User: What is the target, and where does the binder sit on it?

Reply: It is an archaeal protein containing an FeS cluster biogenesis domain. The site spans a helix, a neighbouring strand and a loop, with a hydrophobic patch flanked by charged residues.

User: Here is the target sequence: MITVTSKAVETINAIVKEAKKTDPIRVFFAGYSCSGPSYMMAFDKKKDEDIETKVDGFTLIYEKGLEEELKEAIVDSVDTPEGPGVIVRVKPTGTTACSTCAGCH

And here is the starting nanobody: QVKLEESGGGLVQAGGSLRLSCAASERTLSHYTFAWFRQAPGAEREFVAVINWLVGIAYYADSVKGRFTISRDNAKVTVYLQMNNLKREDTAVYFCAVILGRDLSTDPSDVAYWGQGTQVTVSS

In silico complex, binder last:
Amino acid sequence: MITVTSKAVETINAIVKEAKKTDPIRVFFAGYSCSGPSYMMAFDKKKDEDIETKVDGFTLIYEKGLEEELKEAIVDSVDTPEGPGVIVRVKPTGTTACSTCAGCH
Amino acid sequence: QVKLEESGGGLVQAGGSLRLSCAASERTLSHYTFAWFRQAPGAEREFVAVINWLVGIAYYADSVKGRFTISRDNAKVTVYLQMNNLKREDTAVYFCAVILGRDLSTDPSDVAYWGQGTQVTVSS
């Protein structure tokens, strides 16, 4: 089960209000980076096979095929010079972008 | 003067991938919403993807969902569009855009700054 920290709930609710979107927020695989698999979030409509997590103020969705990858993932808030943002933290696996990127690690 | 410089376009076979980049000339643009639009020959400029000024939450046109990913690099004022599984109908000039404010507008009339555009051509 994906976890959303209390700080991330606050940050995402602020983003949802400013974005003027009411769609669920999808967590999806965005490829590999030098830090490992990268997951991002986007407003999207729910599909029948999506896994849904209702959070205070918004709904997270992700496709069923990502359940194993995201079950221990944490949606967290981070401080940036431009203000609070959000990231998806996942546990490292045995397969990372460094196996495909000579300069990454 | 604000400038947006696109790069990474070109000719690619159907099913292939390209990564577009858009570099902004001023760091203050990092506080705004970034988007990609495209214009096919004989068509109006259409929305592709938009991202919140923080690295976090995006919105995509239905025609590109699951194939395209917008992202940004906060250390550089640079926005990317990763395009996978390209189709012939993706052929267009791709424009980087900045929208003042934080809403995720899909309307070209809300764009404050346009890039020059980069051609993407998908062949069979």

How do they meet?

Reply: All structures and binding changes here are computational predictions, not observations. Numbering is sequential along each chain, with no antibody scheme.

The binder's CDR2 runs along the target's strand, making backbone hydrogen bonds to Met41 and Phe43. CDR3 meets the helix around Glu18, CDR1 reaches the loop at Glu82, and framework Lys65 forms a salt bridge with the target's Asp44. Each trial mutates the binder and is compared with the baseline, the best design so far.

User: What does Thr106→Asn do in CDR3?

Reply: Thr106 only grazes the target's Lys21. The mutation is predicted to weaken binding, and no reliable pose emerges. So faint a contact does not explain the loss.

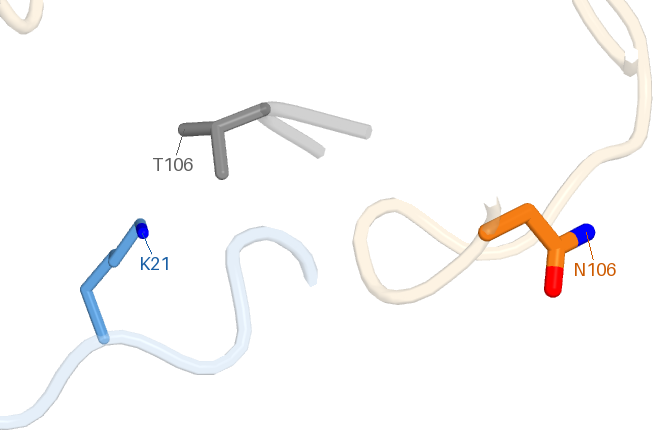
Thr106→Asn near the target's Lys21, overlaid on the baseline pose, with the old side chain gray, the new one orange and target residues blue. Throughout, dashed lines are the polar contacts of just the one model drawn; the text goes by what most predictions agree on, which may be fewer bonds.

User: And Arg102→Ile, in the same loop?

Reply: Arg102 lies against the target's Glu18 in a salt bridge. Isoleucine is predicted to diminish binding, leaving the pose uncertain. It may suit this polar spot poorly, being branched and unable to hydrogen-bond through its side chain.

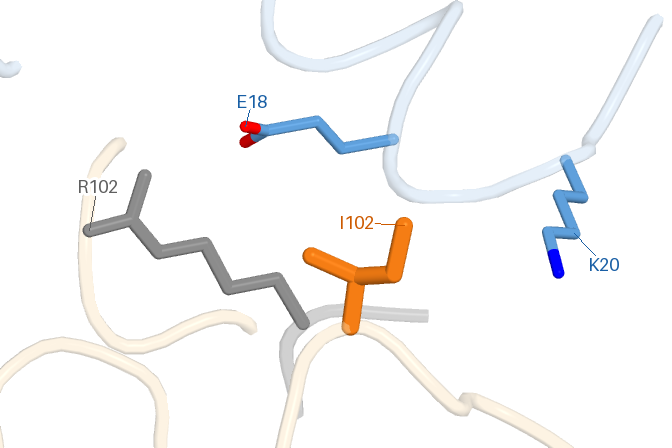
Arg102→Ile overlaid on the baseline pose, with the target's Glu18 and Lys20.

User: What about Gly56→Ala + Ile57→Asn + Ala58→Leu in CDR2?

Reply: Gly56 and Ala58 make the backbone bonds to the strand, while Ile57 packs against the target's Ile12, Ile15, Met41, Ala42 and Phe43. The combination is predicted to be damaging and gives no dependable pose. Polar asparagine in a hydrophobic patch is a plausible cause, though no mutation is isolated.

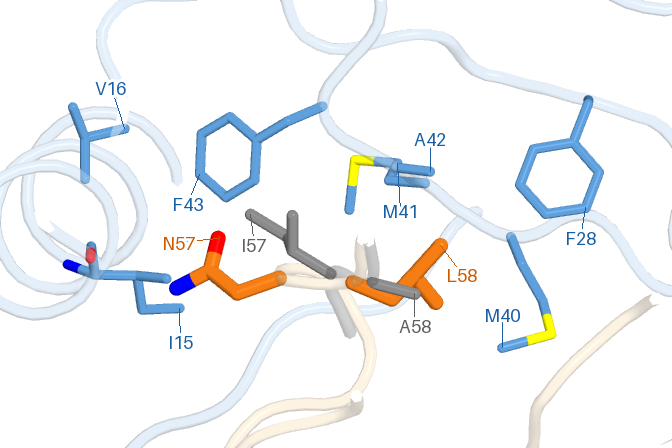
Ile57→Asn + Ala58→Leu overlaid on the baseline pose, with the target's Ile15, Met41 and Phe43.

User: How does Asn52→Ala + Asp103→Ile + Leu104→Arg fare?

Reply: Asn52 in CDR2 brushes the target's Ile15. In CDR3, Asp103 touches Ala19 and forms a salt bridge with Lys20, and Leu104 rests on Ala19 and Phe43. Together the mutations are predicted to weaken binding, with no clear placement. Losing a charge pair or putting arginine on a nonpolar surface could each contribute.

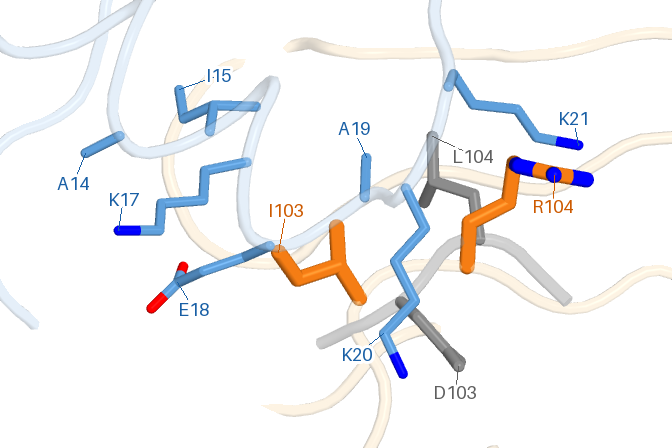
Asp103→Ile + Leu104→Arg overlaid on the baseline pose, with the target's Glu18, Ala19 and Lys20.

User: What happens with Ile57→Val?

Reply: Ile57 sits in the hydrophobic patch between helix and strand. Shortening it is predicted to diminish binding, and the pose becomes unreliable. Valine probably reaches too little of the patch.

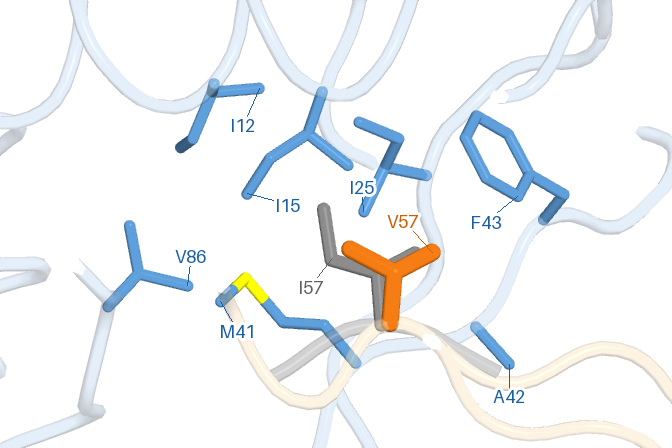
Ile57→Val overlaid on the baseline pose, with the target's Ile15, Met41 and Phe43.

User: And Leu54→Arg in CDR2?

Reply: Leu54 lies on the target's Pro84 and Gly85. Arginine is predicted to strengthen binding, so this becomes the baseline. Arg54 forms a salt bridge with Glu18, and the binder's Asp103 gains a backbone hydrogen bond to that same residue. A long, positive side chain likely suits a region bordered by glutamates.

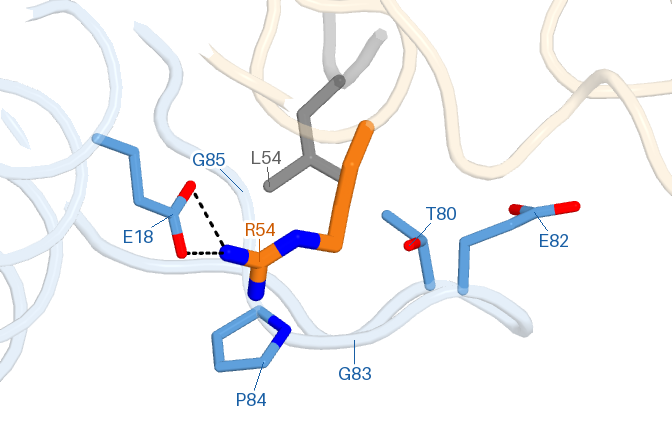
Leu54→Arg with the target's Glu18, Glu82, Pro84 and Gly85.

User: What does Arg54→Asp + Ile57→Leu + Arg102→Tyr do?

Reply: Both arginines pair with the target's Glu18, and Ile57 fills the patch, now also reaching Ile25 and Val86. This set is predicted to be severely damaging, with no trustworthy pose. Removing both salt bridges while adding a negative charge nearby may be responsible, but the effects cannot be separated.

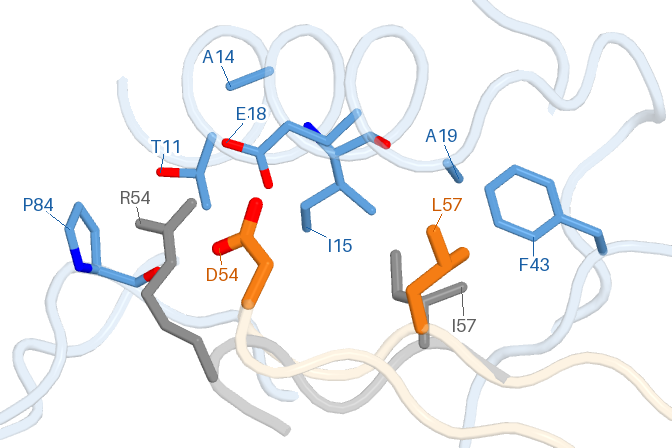
Arg54→Asp + Ile57→Leu overlaid on the baseline pose, with the target's Ile15, Glu18 and Phe43.

User: What about Arg54→Phe?

Reply: This replaces one of the binder's salt bridges to Glu18. It is predicted to weaken binding. The ring settles against the target's Glu82 and the binder's Val55 picks up Val86, but Ile57 loses Val86, Thr69 loses Met40 and Leu104 loses Lys21. Aromatic packing apparently does not replace arginine's polar interactions.

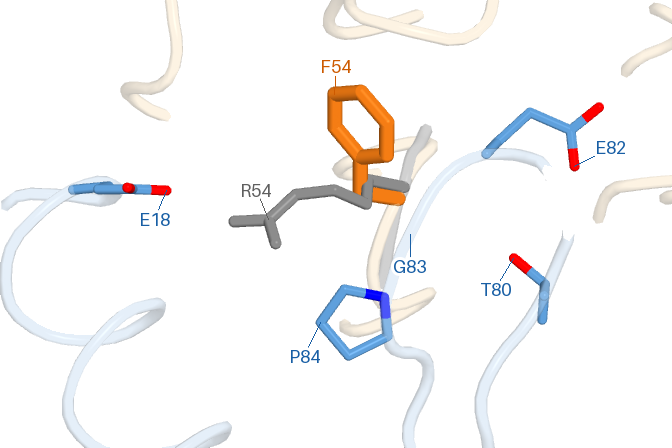
Arg54→Phe with the target's Glu18, Glu82 and Pro84.

User: How about Thr33→Glu + Ile57→Leu + Arg102→Asn?

Reply: Thr33 in CDR1 has no lasting target contact, Ile57 occupies the patch, and Arg102 pairs with the target's Glu18. The trio is predicted to boost binding greatly, and all three carry into the new baseline.

Glu33 makes no lasting contact either. Leu57 packs against the target's Ile15, Ile25, Met41, Ala42 and Phe43, and Asn102 against Ile15. Arg54 leaves Glu18 for Pro84, Val55 gains Val86 and Ala58 gains Ala42, while Ser30 loses a hydrogen bond to Glu82 and Tyr60 loses Phe28. The interface may seat better overall, but no single mutation can take the credit. The Glu18 salt bridges appear dispensable in this setting.

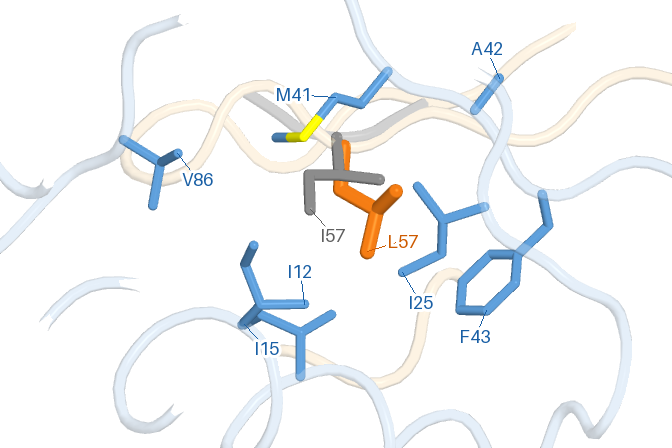
Ile57→Leu with the target's Ile15, Ile25, Met41 and Phe43.

User: What does Gly56→Ala + Tyr59→Ile + Asp103→Gln do?

Reply: In this baseline, Gly56 skims the target's Met40 and Met41, Tyr59 leans on Lys21, and Asp103 on Glu18. The mutations are predicted to diminish binding sharply. Ala56 makes a backbone bond to Met41 and Ile59 touches Lys21 and Phe43, but Gln103 only grazes the helix. Arg54 trades Glu82 and Gly83 for a backbone bond to Val86, and Leu57 loses Ile15. CDR2 may have shifted unfavorably despite the added bonds.

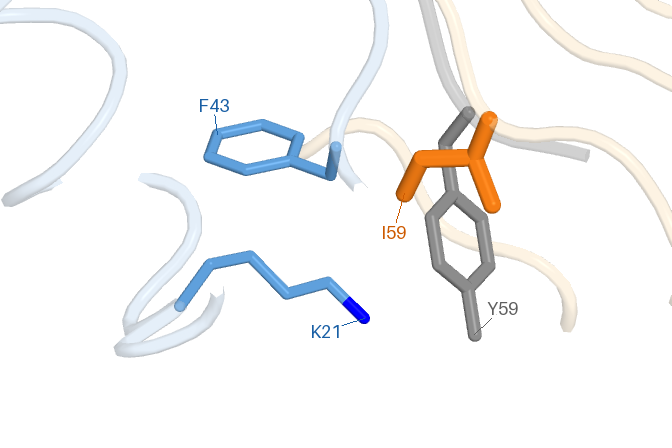
Tyr59→Ile with the target's Lys21 and Phe43.

User: And Thr106→Asp?

Reply: Thr106 now has no persistent target contact. Aspartate is predicted to be highly damaging. It makes no steady contact itself, yet the binder's Arg54 loses its hold on the target's Gly83 and Pro84. Since asparagine also fares poorly here, threonine may help shape CDR3, though the contacts do not establish that.

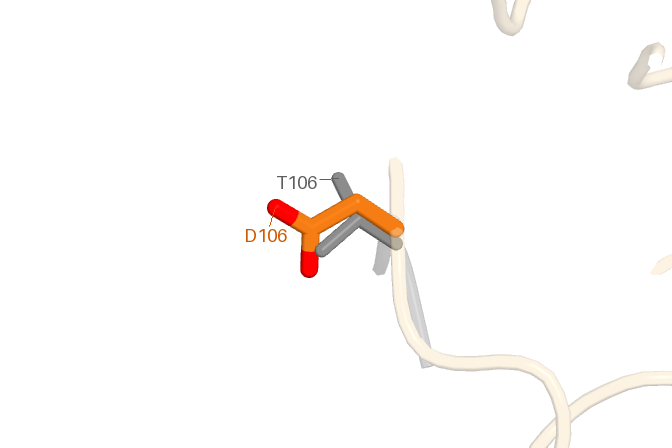
Thr106→Asp, with no target residue close enough to be drawn.

User: What about Tyr59→Gln in CDR2?

Reply: Tyr59 packs against the target's Lys21. The prediction is that glutamine weakens binding. It keeps that contact and adds a hydrogen bond to the lysine, while the binder's Leu104 loses Ala19. The ring's broad surface may be worth more than an exposed hydrogen bond.

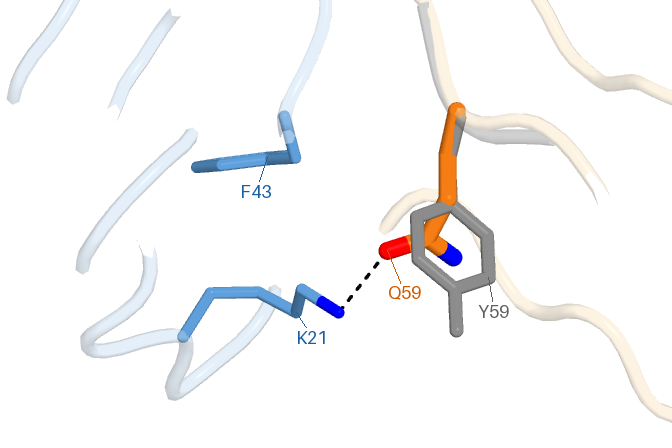
Tyr59→Gln with the target's Lys21 and Phe43.

User: How does Arg27→Lys fare in CDR1?

Reply: Arg27 forms a salt bridge with the target's Glu82. Lysine is predicted to be tolerated, with essentially no change, and the baseline keeps arginine. Lys27 holds no steady contact, and the binder's Trp53, Ser71 and Leu104 lose Glu82, Met40 and Ala19 respectively. This peripheral salt bridge seems to contribute little.

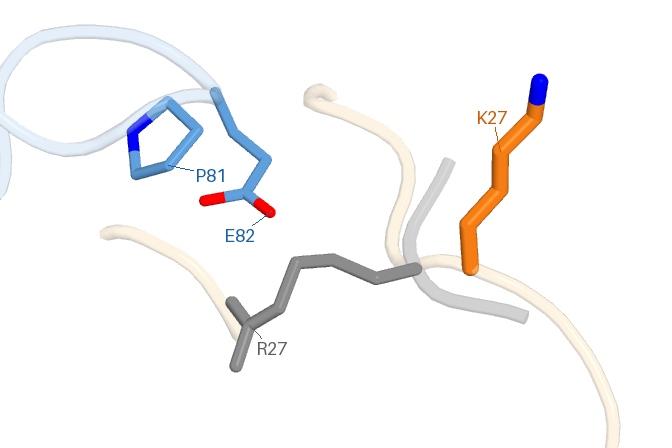
Arg27→Lys with the target's Pro81 and Glu82.

User: And Gly56→Asp?

Reply: Gly56 lightly touches the target's Met40 and Met41. Aspartate is predicted to diminish binding. It only brushes those residues and Val86, and the binder's Asn102 loses Ile15. This nonpolar spot beside the strand probably has little room for a side chain and no partner for its charge.

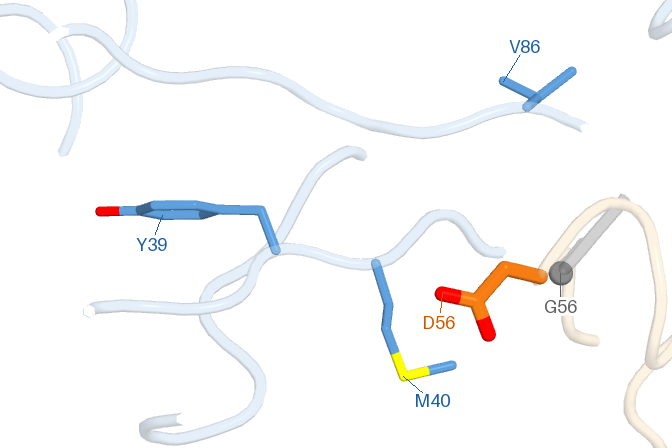
Gly56→Asp with the target's Tyr39, Met40 and Val86.

User: What does Leu57→Val do?

Reply: Leu57 spans the patch, from the target's Ile15 and Ile25 to the strand. Valine is predicted to weaken binding. It retains only Met41 and Phe43. The binder's Val55 gains Thr11 and Leu104 gains Lys21, while Trp53 loses Glu82. As with Ile57→Val, the side chain looks too short.

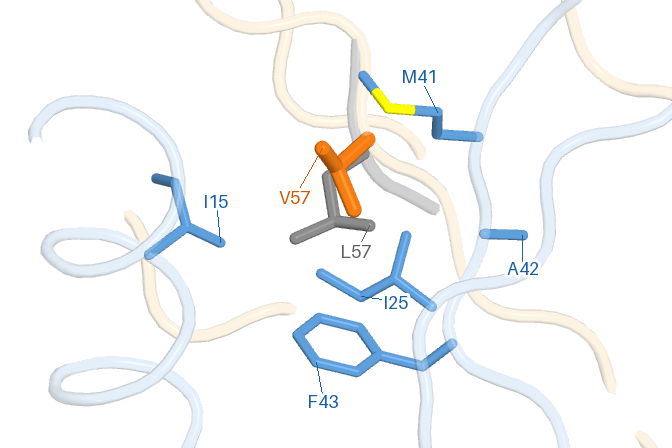
Leu57→Val with the target's Ile15, Ile25, Met41 and Phe43.

User: What about Ser30→Tyr + Asn52→Leu + Arg54→Tyr?

Reply: Ser30 in CDR1 touches the target's Glu82, and Asn52 touches Ile15. Arg54 lies along Glu82, Gly83 and Pro84, hydrogen-bonding to the proline's backbone. The set is predicted to weaken binding greatly, and no credible pose results. Crowding or the loss of arginine could explain it, but neither is isolated.

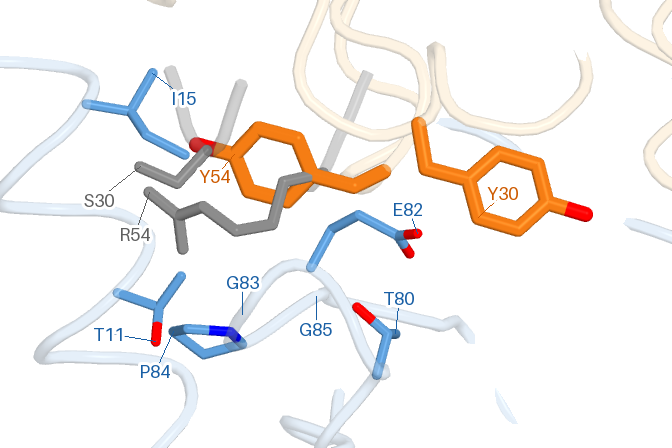
Ser30→Tyr + Arg54→Tyr with the target's Ile15, Glu82, Gly83 and Pro84.

User: And Arg27→Leu + Leu57→Asp + Asn102→Phe?

Reply: Arg27 pairs with the target's Glu82, Leu57 fills the patch, and Asn102 rests on Ile15. These mutations are predicted to be very damaging, leaving the binder without a convincing placement. Burying aspartate among hydrophobic residues is the likeliest cause, though the other two may contribute.

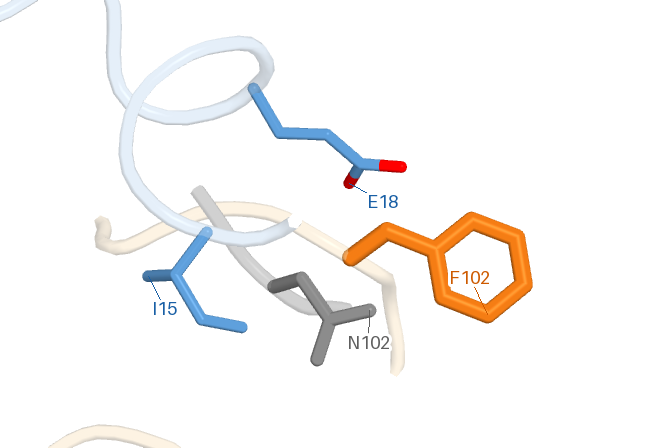
Asn102→Phe overlaid on the baseline pose, with the target's Ile15 and Glu18.

User: What happens with Leu57→Glu?

Reply: Leu57 contacts the target's Ile15, Ile25, Met41, Ala42 and Phe43. Glutamate is predicted to diminish binding drastically, with no reliable pose. As a lone mutation, it supports the inference that this patch cannot accommodate a negative charge.

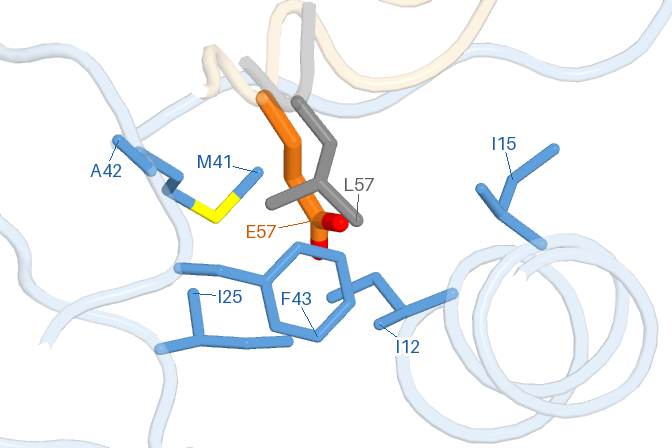
Leu57→Glu overlaid on the baseline pose, with the target's Ile15, Ile25, Met41 and Phe43.

User: Which design is best overall?

Reply: The one carrying Thr33→Glu + Leu54→Arg + Ile57→Leu + Arg102→Asn. It is predicted to bind far more strongly than the start, with moderate confidence in the modelled interface.

Its sequence is: QVKLEESGGGLVQAGGSLRLSCAASERTLSHYEFAWFRQAPGAEREFVAVINWRVGLAYYADSVKGRFTISRDNAKVTVYLQMNNLKREDTAVYFCAVILGNDLSTDPSDVAYWGQGTQVTVSS

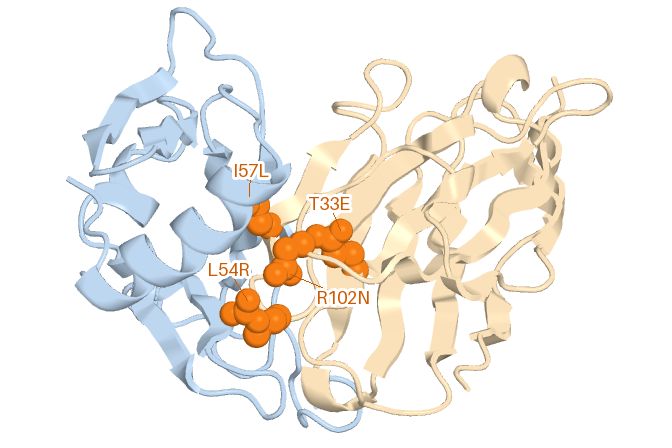
The whole final complex, with the target pale blue, the binder pale orange and side chains that differ from the start as orange spheres.

User: What does this target want from a binder?

Reply: The predictions favor a CDR2 that pairs with the target's strand, through Ala58's backbone bonds to Met41 and Phe43. Binder position 57 needs a hydrophobic side chain, leucine or isoleucine, long enough to reach both Ile15 and Phe43. Position 54 favors arginine, which can reach Glu18 or the loop around Pro84, over leucine or phenylalanine.

Around that core, the predictions favor keeping the binder's Gly56, Tyr59 and Thr106, even though the threonine makes no steady contact. Leu104 adds hydrophobic packing against the target's Ile15, Ala19 and Phe43. Glu33 and Asn102 belong to the best design, but their individual value is unknown, and position 27 accepts either arginine or lysine.

The changes to avoid are valine or a negative charge at 57, aspartate at 56, glutamine at 59, isoleucine at 102, and asparagine or aspartate at 106. Filling the hydrophobic patch appears to matter more than adding exposed hydrogen bonds or keeping every salt bridge.